# Minibinder design against a Pyrobaculum nucleotidyltransferase domain protein

The target is a polymerase beta nucleotidyltransferase domain-containing protein from Pyrobaculum.

Target sequence: MTGALEGFPWERYGVRSALLFGSRAGRGVAVKGDWDIAVWPDPRDKYGDLVADLATRLGVREEQIDLVILDDETPCALVLEIAAGKPLYYRDLKEFLDVLYLYVNVCIDHFITLEKVGSWEAQVRRVWQS

Starting minibinder: MSRRLSPEERERIRSAFDSAFRSSFEGEDPPDSSGLIELFASAASSENREDFREVVHEYFEDLERWLEEQGRL

Co-folded model of the target and the binder:
Amino acid sequence: MTGALEGFPWERYGVRSALLFGSRAGRGVAVKGDWDIAVWPDPRDKYGDLVADLATRLGVREEQIDLVILDDETPCALVLEIAAGKPLYYRDLKEFLDVLYLYVNVCIDHFITLEKVGSWEAQVRRVWQS
Amino acid sequence: MSRRLSPEERERIRSAFDSAFRSSFEGEDPPDSSGLIELFASAASSENREDFREVVHEYFEDLERWLEEQGRL
Repeated sequence: MTGALEGFPWERYGVRSALLFGSRAGRGVAVKGDWDIAVWPDPRDKYGDLVADLATRLGVREEQIDLVILDDETPCALVLEIAAGKPLYYRDLKEFLDVLYLYVNVCIDHFITLEKVGSWEAQVRRVWQS
Repeated sequence: MSRRLSPEERERIRSAFDSAFRSSFEGEDPPDSSGLIELFASAASSENREDFREVVHEYFEDLERWLEEQGRL
């Protein structure tokens, strides 16, 4: 299904890597998050334009786009889900792999530490603030 | 509770990553990541962290090598 986004101008939004993750298509109508898309790095002030333009390109409403920024605040369970996703775009494949490896590797350290500390909510805040 | 990763555990981890990542580059639908998340959470502990890190590192090196062989890297 990446063909629908083929040629999408990711670079206009400062995005250098993008992945499709989560449930791409259920047999029934997905209530929300039909298009789970992760991007790196943060598009910052262009986030809203990116969501709108993705929705237009895909022929869906903006509410059907669940755009996630892959960064050091992303919960590890979500990082793993993103990393197991389908590549949509990379300006450089080596960069793409290095970014994925970086965040998976960080999660190995922080997930083990967070396991000893407690709940997932606390883990999200403390991992990315230290 | 395993203190070190057994050969079987190492192979399960590599297989889960291979299924998740390699299939994505072959244009297949993304696999269900819940098994990978659970394996990651259950296998990664303070006692086997370095073994787990080594397996993941080796996997990414192998993935890069595979992509180079495919002419994609």

Every structure and binding outcome here comes from prediction, and none has been measured.

## 1. R49Y/F52Y/H57F

R49Y/F52Y/H57F is computed to be unfavorable, so the starting design remains the running best. In the binder's third helix, Arg49 forms a salt bridge with target Asp109, Phe52 rests on target Ile108, and His57 hydrogen-bonds to target Tyr101. The variant cannot be placed reliably on the target. Losing two polar interactions and adding a hydroxyl beside a hydrophobic residue may all contribute.

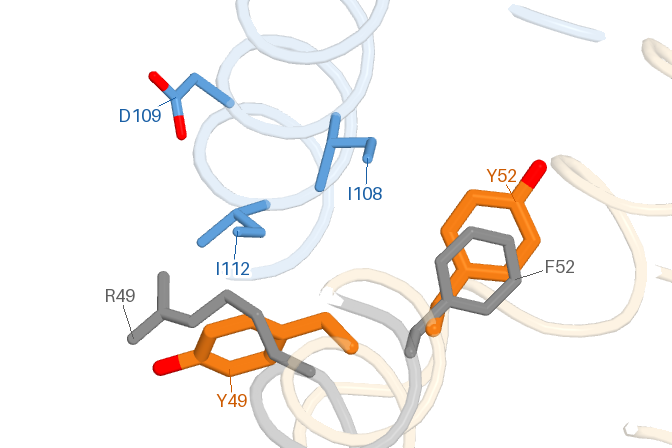
R49Y and F52Y near target Ile108, Asp109 and Ile112, with old side chains gray, new ones orange and target residues blue. In every panel, a dashed line is a polar contact in that particular model; only those that persist from model to model count as bonds in the text.

## 2. S24W/F40V/A44S

S24W/F40V/A44S is computed to be strongly favorable and becomes the running best. In the first helix, Ser24 offers only hydrogen bonds to the target backbone at Ala84 and Gly85. Trp24 keeps the bond to Gly85 and reaches target Pro87, Phe96 and Leu100, while binder Phe25 gives up its contacts with Pro87, Phe96 and Leu97.

In the second helix, Val40 retains the contacts of Phe40 except target Val104. Ser44 hydrogen-bonds to the backbone of target Ile108 and Phe111, where alanine hardly engages the surface. The buried indole and the new hydrogen bonds are both plausible sources of the gain.

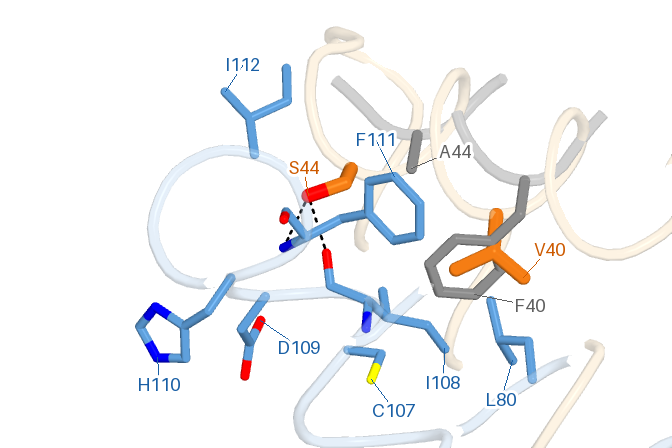
F40V and A44S with target Leu80 and the stretch from Cys107 to Ile112.

## 3. S34R/F60K/L67V

The combination S34R/F60K/L67V is computed to be strongly unfavorable and is dropped. Binder Ser34 has no lasting contact to lose, but in the third helix Phe60 lies against target Tyr101 and Leu67 against target Leu93. No dependable binding mode emerges for the variant. Replacing a ring with a charged chain and shortening the leucine probably weakens this hydrophobic face.

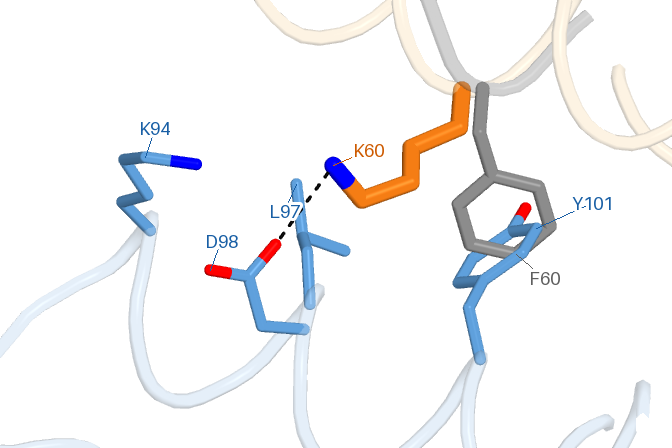
F60K near target Lys94, Leu97, Asp98 and Tyr101.

## 4. F52L/F60T

F52L/F60T is also computed to be strongly unfavorable. The mutations remove two rings from the binder's third helix, one on target Ile108 and the other on target Tyr101, and the complex becomes uncertain. Leucine and threonine may be too small to cover the same surface, though their effects cannot be separated.

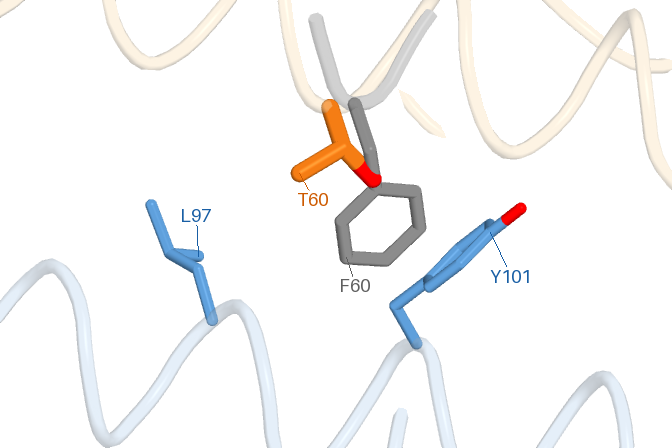
F60T beside target Leu97 and Tyr101.

## 5. D29S/R53Y/V56A

Against the running best, D29S/R53Y/V56A is computed to be highly unfavorable. Binder loop residue Asp29 pairs with target Lys86. In the third helix, Arg53 pairs with target Asp109 and hydrogen-bonds to Asn105, while Val56 touches target Ile108. The variant has no trustworthy placement, plausibly because it gives up two salt bridges and trims a hydrophobic contact at once.

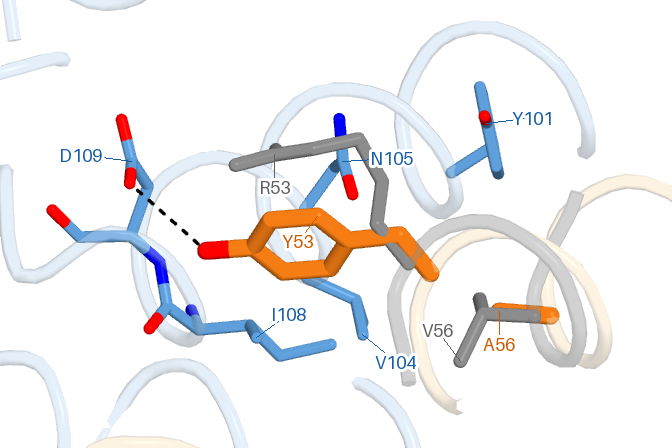
R53Y and V56A near target Tyr101, Val104, Asn105, Ile108 and Asp109.

## 6. R53H/E64R/L73I

R53H/E64R/L73I is computed to be unfavorable by a wide margin. Binder His53 still hydrogen-bonds to target Asn105, but has only a hydrogen bond to Asp109 in place of the arginine's salt bridge. In the same helix, Arg64 pairs with target Asp98, whereas Glu64 pairs with Lys94. Terminal Ile73 keeps the leucine's contacts with target Leu93 and Lys94.

Binder Ser44 also loses both its hydrogen bonds to the target backbone. That and the missing charge at position 53 may outweigh the new pairing.

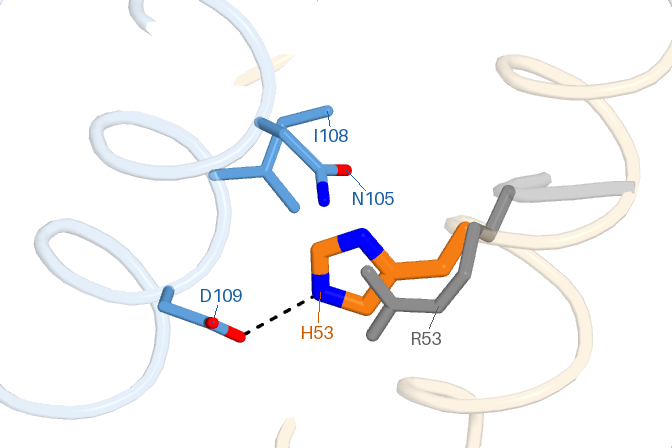
R53H with target Asn105, Ile108 and Asp109.

## 7. S34T/R49Q/F60H

S34T/R49Q/F60H is computed to be very unfavorable, and the running best stands. Binder Ser34 makes no regular contact, while Arg49 leans on target Ile108 and Phe60 on target Tyr101. With shorter side chains at both contact positions, the binder's location is unresolved. Histidine keeps a ring at position 60, but perhaps one too small and polar for the site.

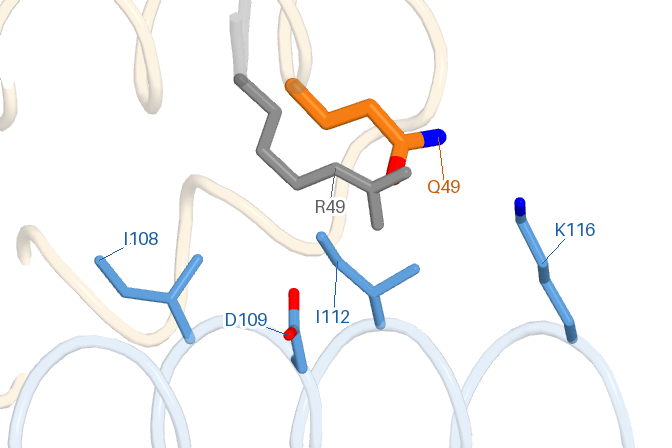
R49Q near target Ile108, Asp109, Ile112 and Lys116.

## 8. I37F/V40W/V56M

The set I37F/V40W/V56M is computed to be strongly unfavorable. Binder Ile37 and Val40 share target Leu80 and Phe111, and Val40 and Val56 both meet target Ile108. All three replacements are larger, and no convincing complex results. Crowding is a likely cause: the site accepts phenylalanine or valine at position 40, but may lack room for tryptophan with enlarged neighbors.

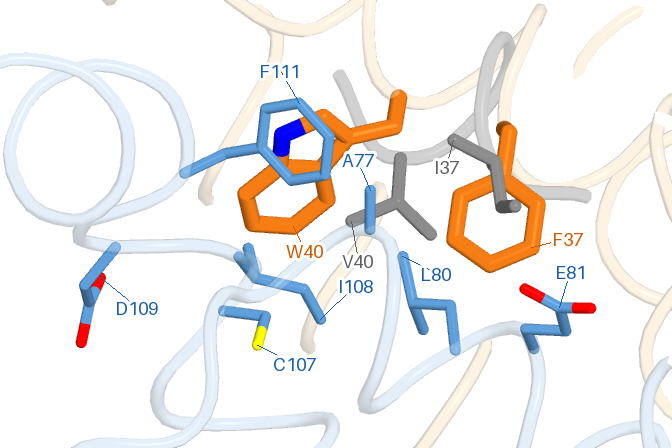
V40W and I37F laid onto the earlier design's pose, near target Ala77, Leu80, Ile108 and Phe111.

## 9. L5Y/S33A/S45R

L5Y/S33A/S45R is computed to be favorable and is carried forward as the running best. Binder position 5, in a loop, makes no persistent target contact as either residue. In the second helix, Ala33 sits against target Glu81 just as serine does, and Arg45 reaches target Ile112, which Ser45 does not. The added reach may help, as may the greater helix propensity of alanine and arginine.

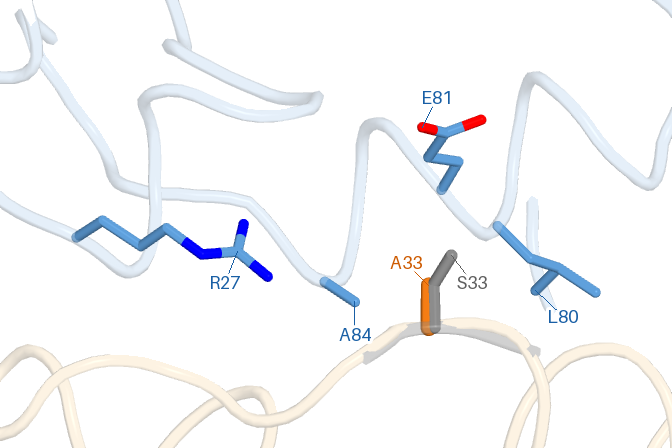
S33A with target Arg27, Leu80, Glu81 and Ala84.

## 10. V40F/E64K

V40F/E64K is computed to be favorable, making it the new running best. The restored binder Phe40 trades target Cys107 for Val104 and keeps Leu80, Ile108 and Phe111. Binder Lys64 lies along target Leu97 and forms a salt bridge with Asp98, although it now has a like charge nearby in Lys94. Binder Trp24 gains a hydrogen bond to the backbone of target Ala84, and Arg45 now lies against target Glu115.

Fuller hydrophobic packing could explain the gain. The Asp98 pairing may help too, but Arg64 makes it in design 6 without rescuing that variant.

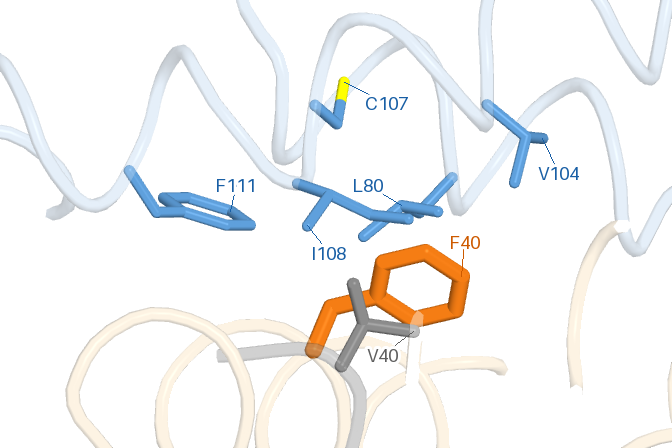
V40F among target Leu80, Val104, Cys107, Ile108 and Phe111.

## 11. E8A/S19R/A41I

E8A/S19R/A41I is computed to be unfavorable and is not kept. In the binder's first helix, position 8 stays clear of the target, while Arg19 grazes target Arg27, a like charge. In the second, Ile41 contacts target Phe111 and Trp120, where alanine only skims Phe111. However, binder Arg45 loses its salt bridge with target Glu115, and Leu36 leaves target Leu80. These losses may cost more than the isoleucine adds.

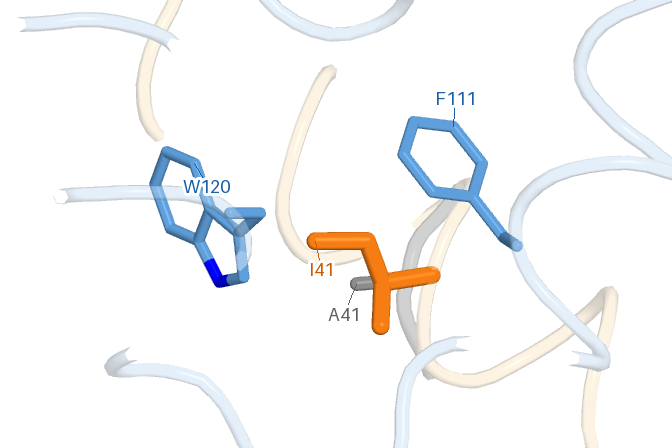
A41I beside target Phe111 and Trp120.

## 12. F21E/L63M/L73F

F21E/L63M/L73F is computed to be highly unfavorable. Phe21, in the binder's first helix, covers target Ala83 and Ala84, but Glu21 makes no stable contact. Nearby Trp24 exchanges its hydrogen bonds to the target backbone at Ala84 and Gly85 for one at Ala83. Binder Met63 meets target Leu97 more fully than leucine, and Phe73 keeps target Leu93 and Lys94. The likeliest problem is the loss of a ring over a nonpolar patch.

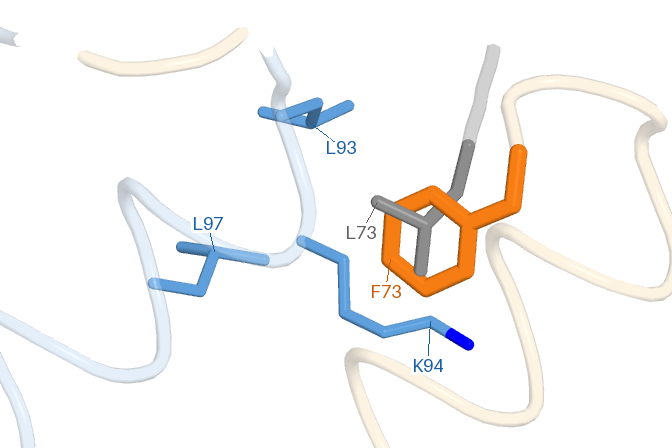
L73F near target Leu93, Lys94 and Leu97.

## 13. P30Y/I37Y/S44I

P30Y/I37Y/S44I is computed to carry a large unfavorable effect. Binder Tyr30 reaches target Gly26 from a loop where proline makes only glancing contacts. Tyr37 gives up target Ala77 for Trp128 and a hydrogen bond to the backbone of Glu81, and Ile44 meets target Phe111 instead of Ile112. Meanwhile, binder Trp24, Ala33 and Leu36 each lose an interaction, suggesting that the added bulk unsettles the existing fit.

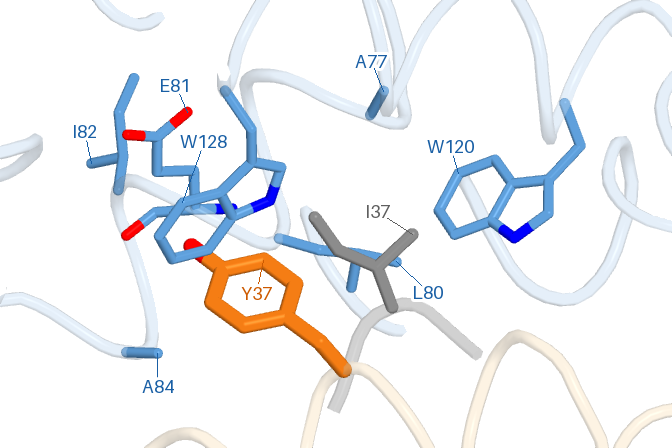
I37Y near target Ala77, Leu80, Glu81 and Trp128.

## 14. D29N/R45E/F60M

D29N/R45E/F60M is computed to be strongly unfavorable. Binder Asp29 now only brushes target Gly26, but Arg45 pairs with target Glu115 and Phe60 rests on target Leu100 and Tyr101. The variant finds no reliable position. Glu45 would face a like charge, and flexible methionine may be a poor substitute for the flat ring.

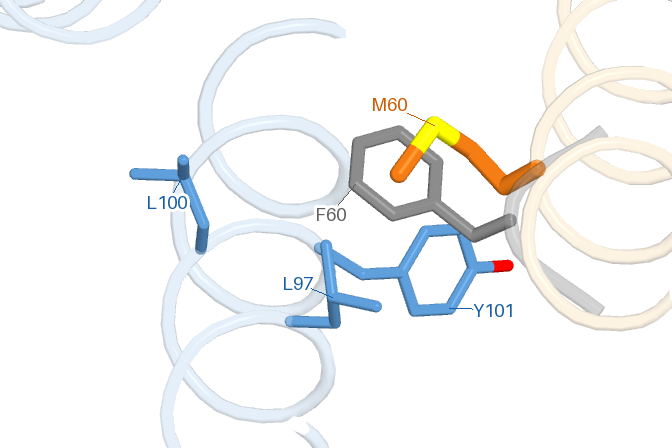
F60M near target Leu97, Leu100 and Tyr101.

## 15. A20F/S44F/F60Y

For A20F/S44F/F60Y, the change is computed to be very unfavorable. Each new ring does find the target. Binder Phe20 presses on target Ala84, and Phe44 extends beyond serine's contact with target Ile112 to Ile108, Phe111 and Trp120. Tyr60 hydrogen-bonds to target Asp98 but leaves Leu100.

The binder shifts, however, losing the Trp24 bond to target Ala84 and the contacts of Leu36 and Ile37 with target Leu80 and Ala77, respectively. The larger side chains seem to gain their contacts by displacing it.

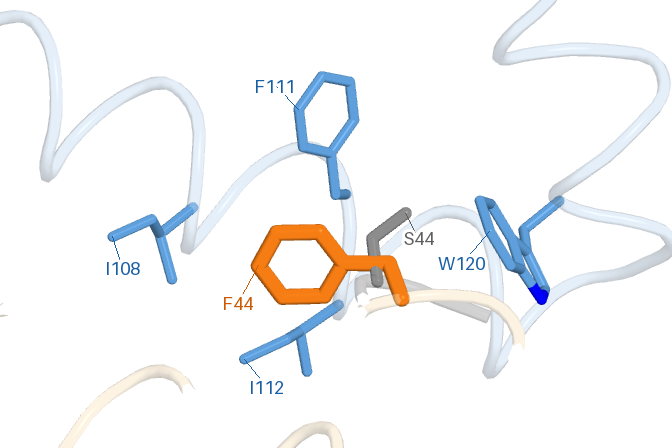
S44F with target Ile108, Phe111, Ile112 and Trp120, the old binder laid onto the new pose.

## 16. A20L/F21L/S44D

A20L/F21L/S44D is computed to be far less favorable than the running best. Binder Leu20 takes over target Ala83 and Ala84, while Leu21 and Asp44 lose steady contact with the target. Binder Trp24 moves from target Ala84, Gly85 and Lys86 toward Phe96 and Leu100. Leucine may be too small to hold the place of Phe21, and aspartate is probably ill suited to the hydrophobic surface around target Ile112.

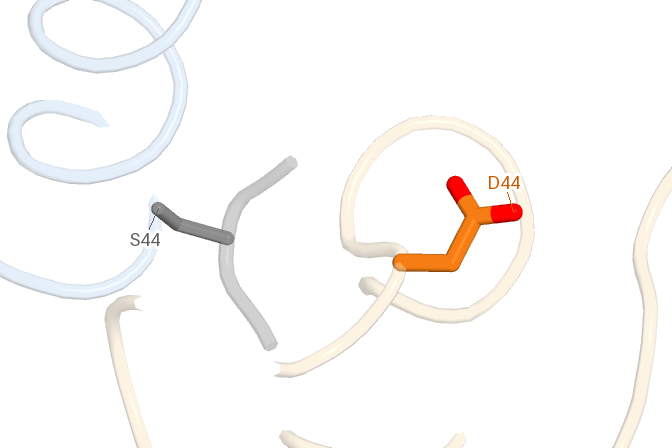
S44D, with the old binder laid onto the new pose and no target residue near enough to draw.

## 17. F21L/F60W/L67W

F21L/F60W/L67W is computed to be strongly unfavorable as well. Binder Leu21 scarcely reaches target Ala83. Trp60 keeps target Leu100 and Tyr101, adding Val104 and a hydrogen bond to the backbone of Leu97, while Trp67 stays on target Leu93. The binder shifts, and Trp24 again slides from target Ala84 and Gly85 toward Phe96 and Leu100. Both designs containing F21L show this movement, which suggests that Phe21 helps position the tryptophan.

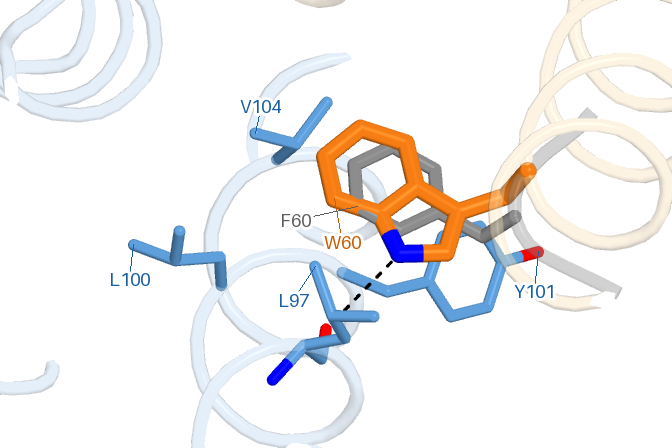
F60W with target Leu97, Leu100, Tyr101 and Val104.

## 18. A41I/N48A

A41I/N48A is computed to be roughly neutral, so the running best is retained. Binder Ile41 firms up alanine's faint contact with target Phe111, but Arg45 no longer lies against target Glu115, which may cancel the benefit. Loop position 48 has no lasting target contact either way. Isoleucine thus appears tolerated at position 41, hinting that the other mutations contribute to the loss in design 11.

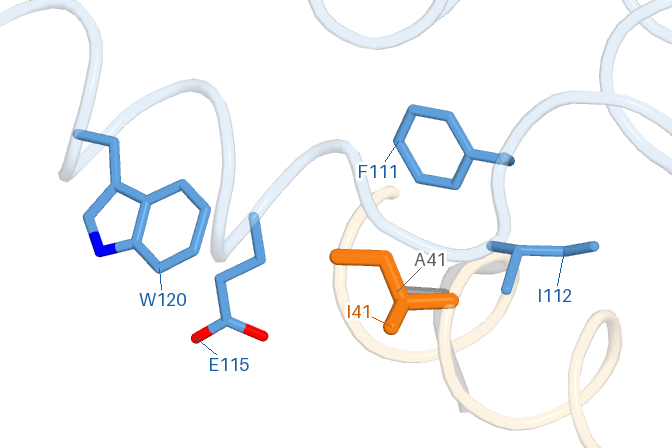
A41I near target Phe111, Ile112, Glu115 and Trp120.

## 19. S15A/H57R

S15A/H57R is computed to be about neutral and is not adopted. Binder position 15 stays off the interface. Arg57 keeps the histidine's packing against target Tyr101 without its hydrogen bond, so that bond appears dispensable here. Elsewhere, binder Ile37 gains contact with target Phe111 and Arg45 loses its packing against target Glu115.

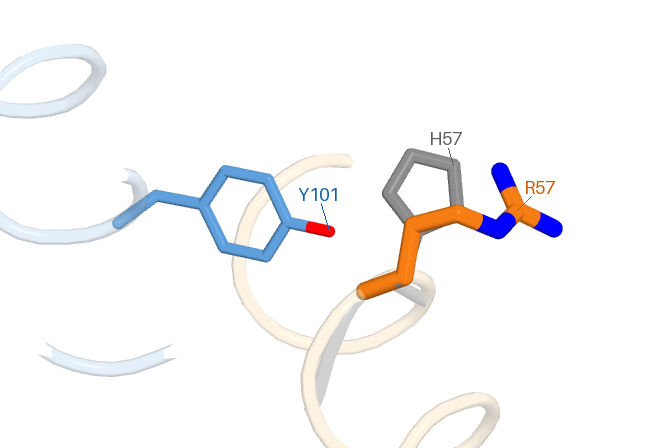
H57R beside target Tyr101.

## The best design

Design 10 is the best overall. It differs from the start by L5Y/S24W/S33A/A44S/S45R/E64K, is computed to be far more favorable, and has a confidently predicted interface.

Final sequence: MSRRYSPEERERIRSAFDSAFRSWFEGEDPPDASGLIELFASASRSENREDFREVVHEYFEDLKRWLEEQGRL

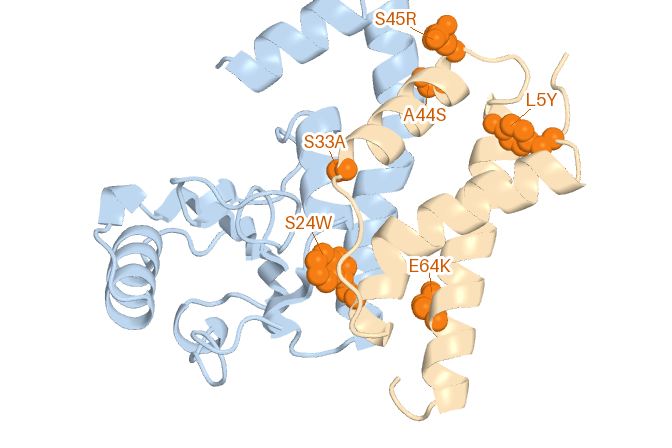
The final complex, with the target pale blue, the binder pale orange and side chains that differ from the start as orange spheres.

## What the target wants from a binder

The predictions favor hydrophobic packing from all three binder helices, with charged residues at the edges. Since mutations are always combined, preferences at single positions remain inferences.

In the first helix, they favor Phe21 over target Ala83 and Ala84, and Trp24 against target Gly85 to Pro87, hydrogen-bonded to the backbone. In the second, binder Leu36, Ile37 and Phe40 cover target Leu80, with Phe40 also reaching Val104, Ile108 and Phe111. A small, uncharged residue such as serine suits position 44.

In the third helix, binder Phe52 and Val56 cover target Ile108, Phe60 covers target Leu100 and Tyr101, and Leu67 meets target Leu93. Position 60 seems especially selective: variants with lysine, threonine, histidine or methionine have no reliable placement, and those with tyrosine or tryptophan shift. Positive side chains at binder positions 45, 53 and 64 complement target Glu115, Asp109 and Asp98, respectively.

The predictions disfavor removing the rings at binder positions 21 and 60, placing acids at 44 or 45, and adding bulk at 37 or 44. New contacts tend not to pay when they displace existing ones.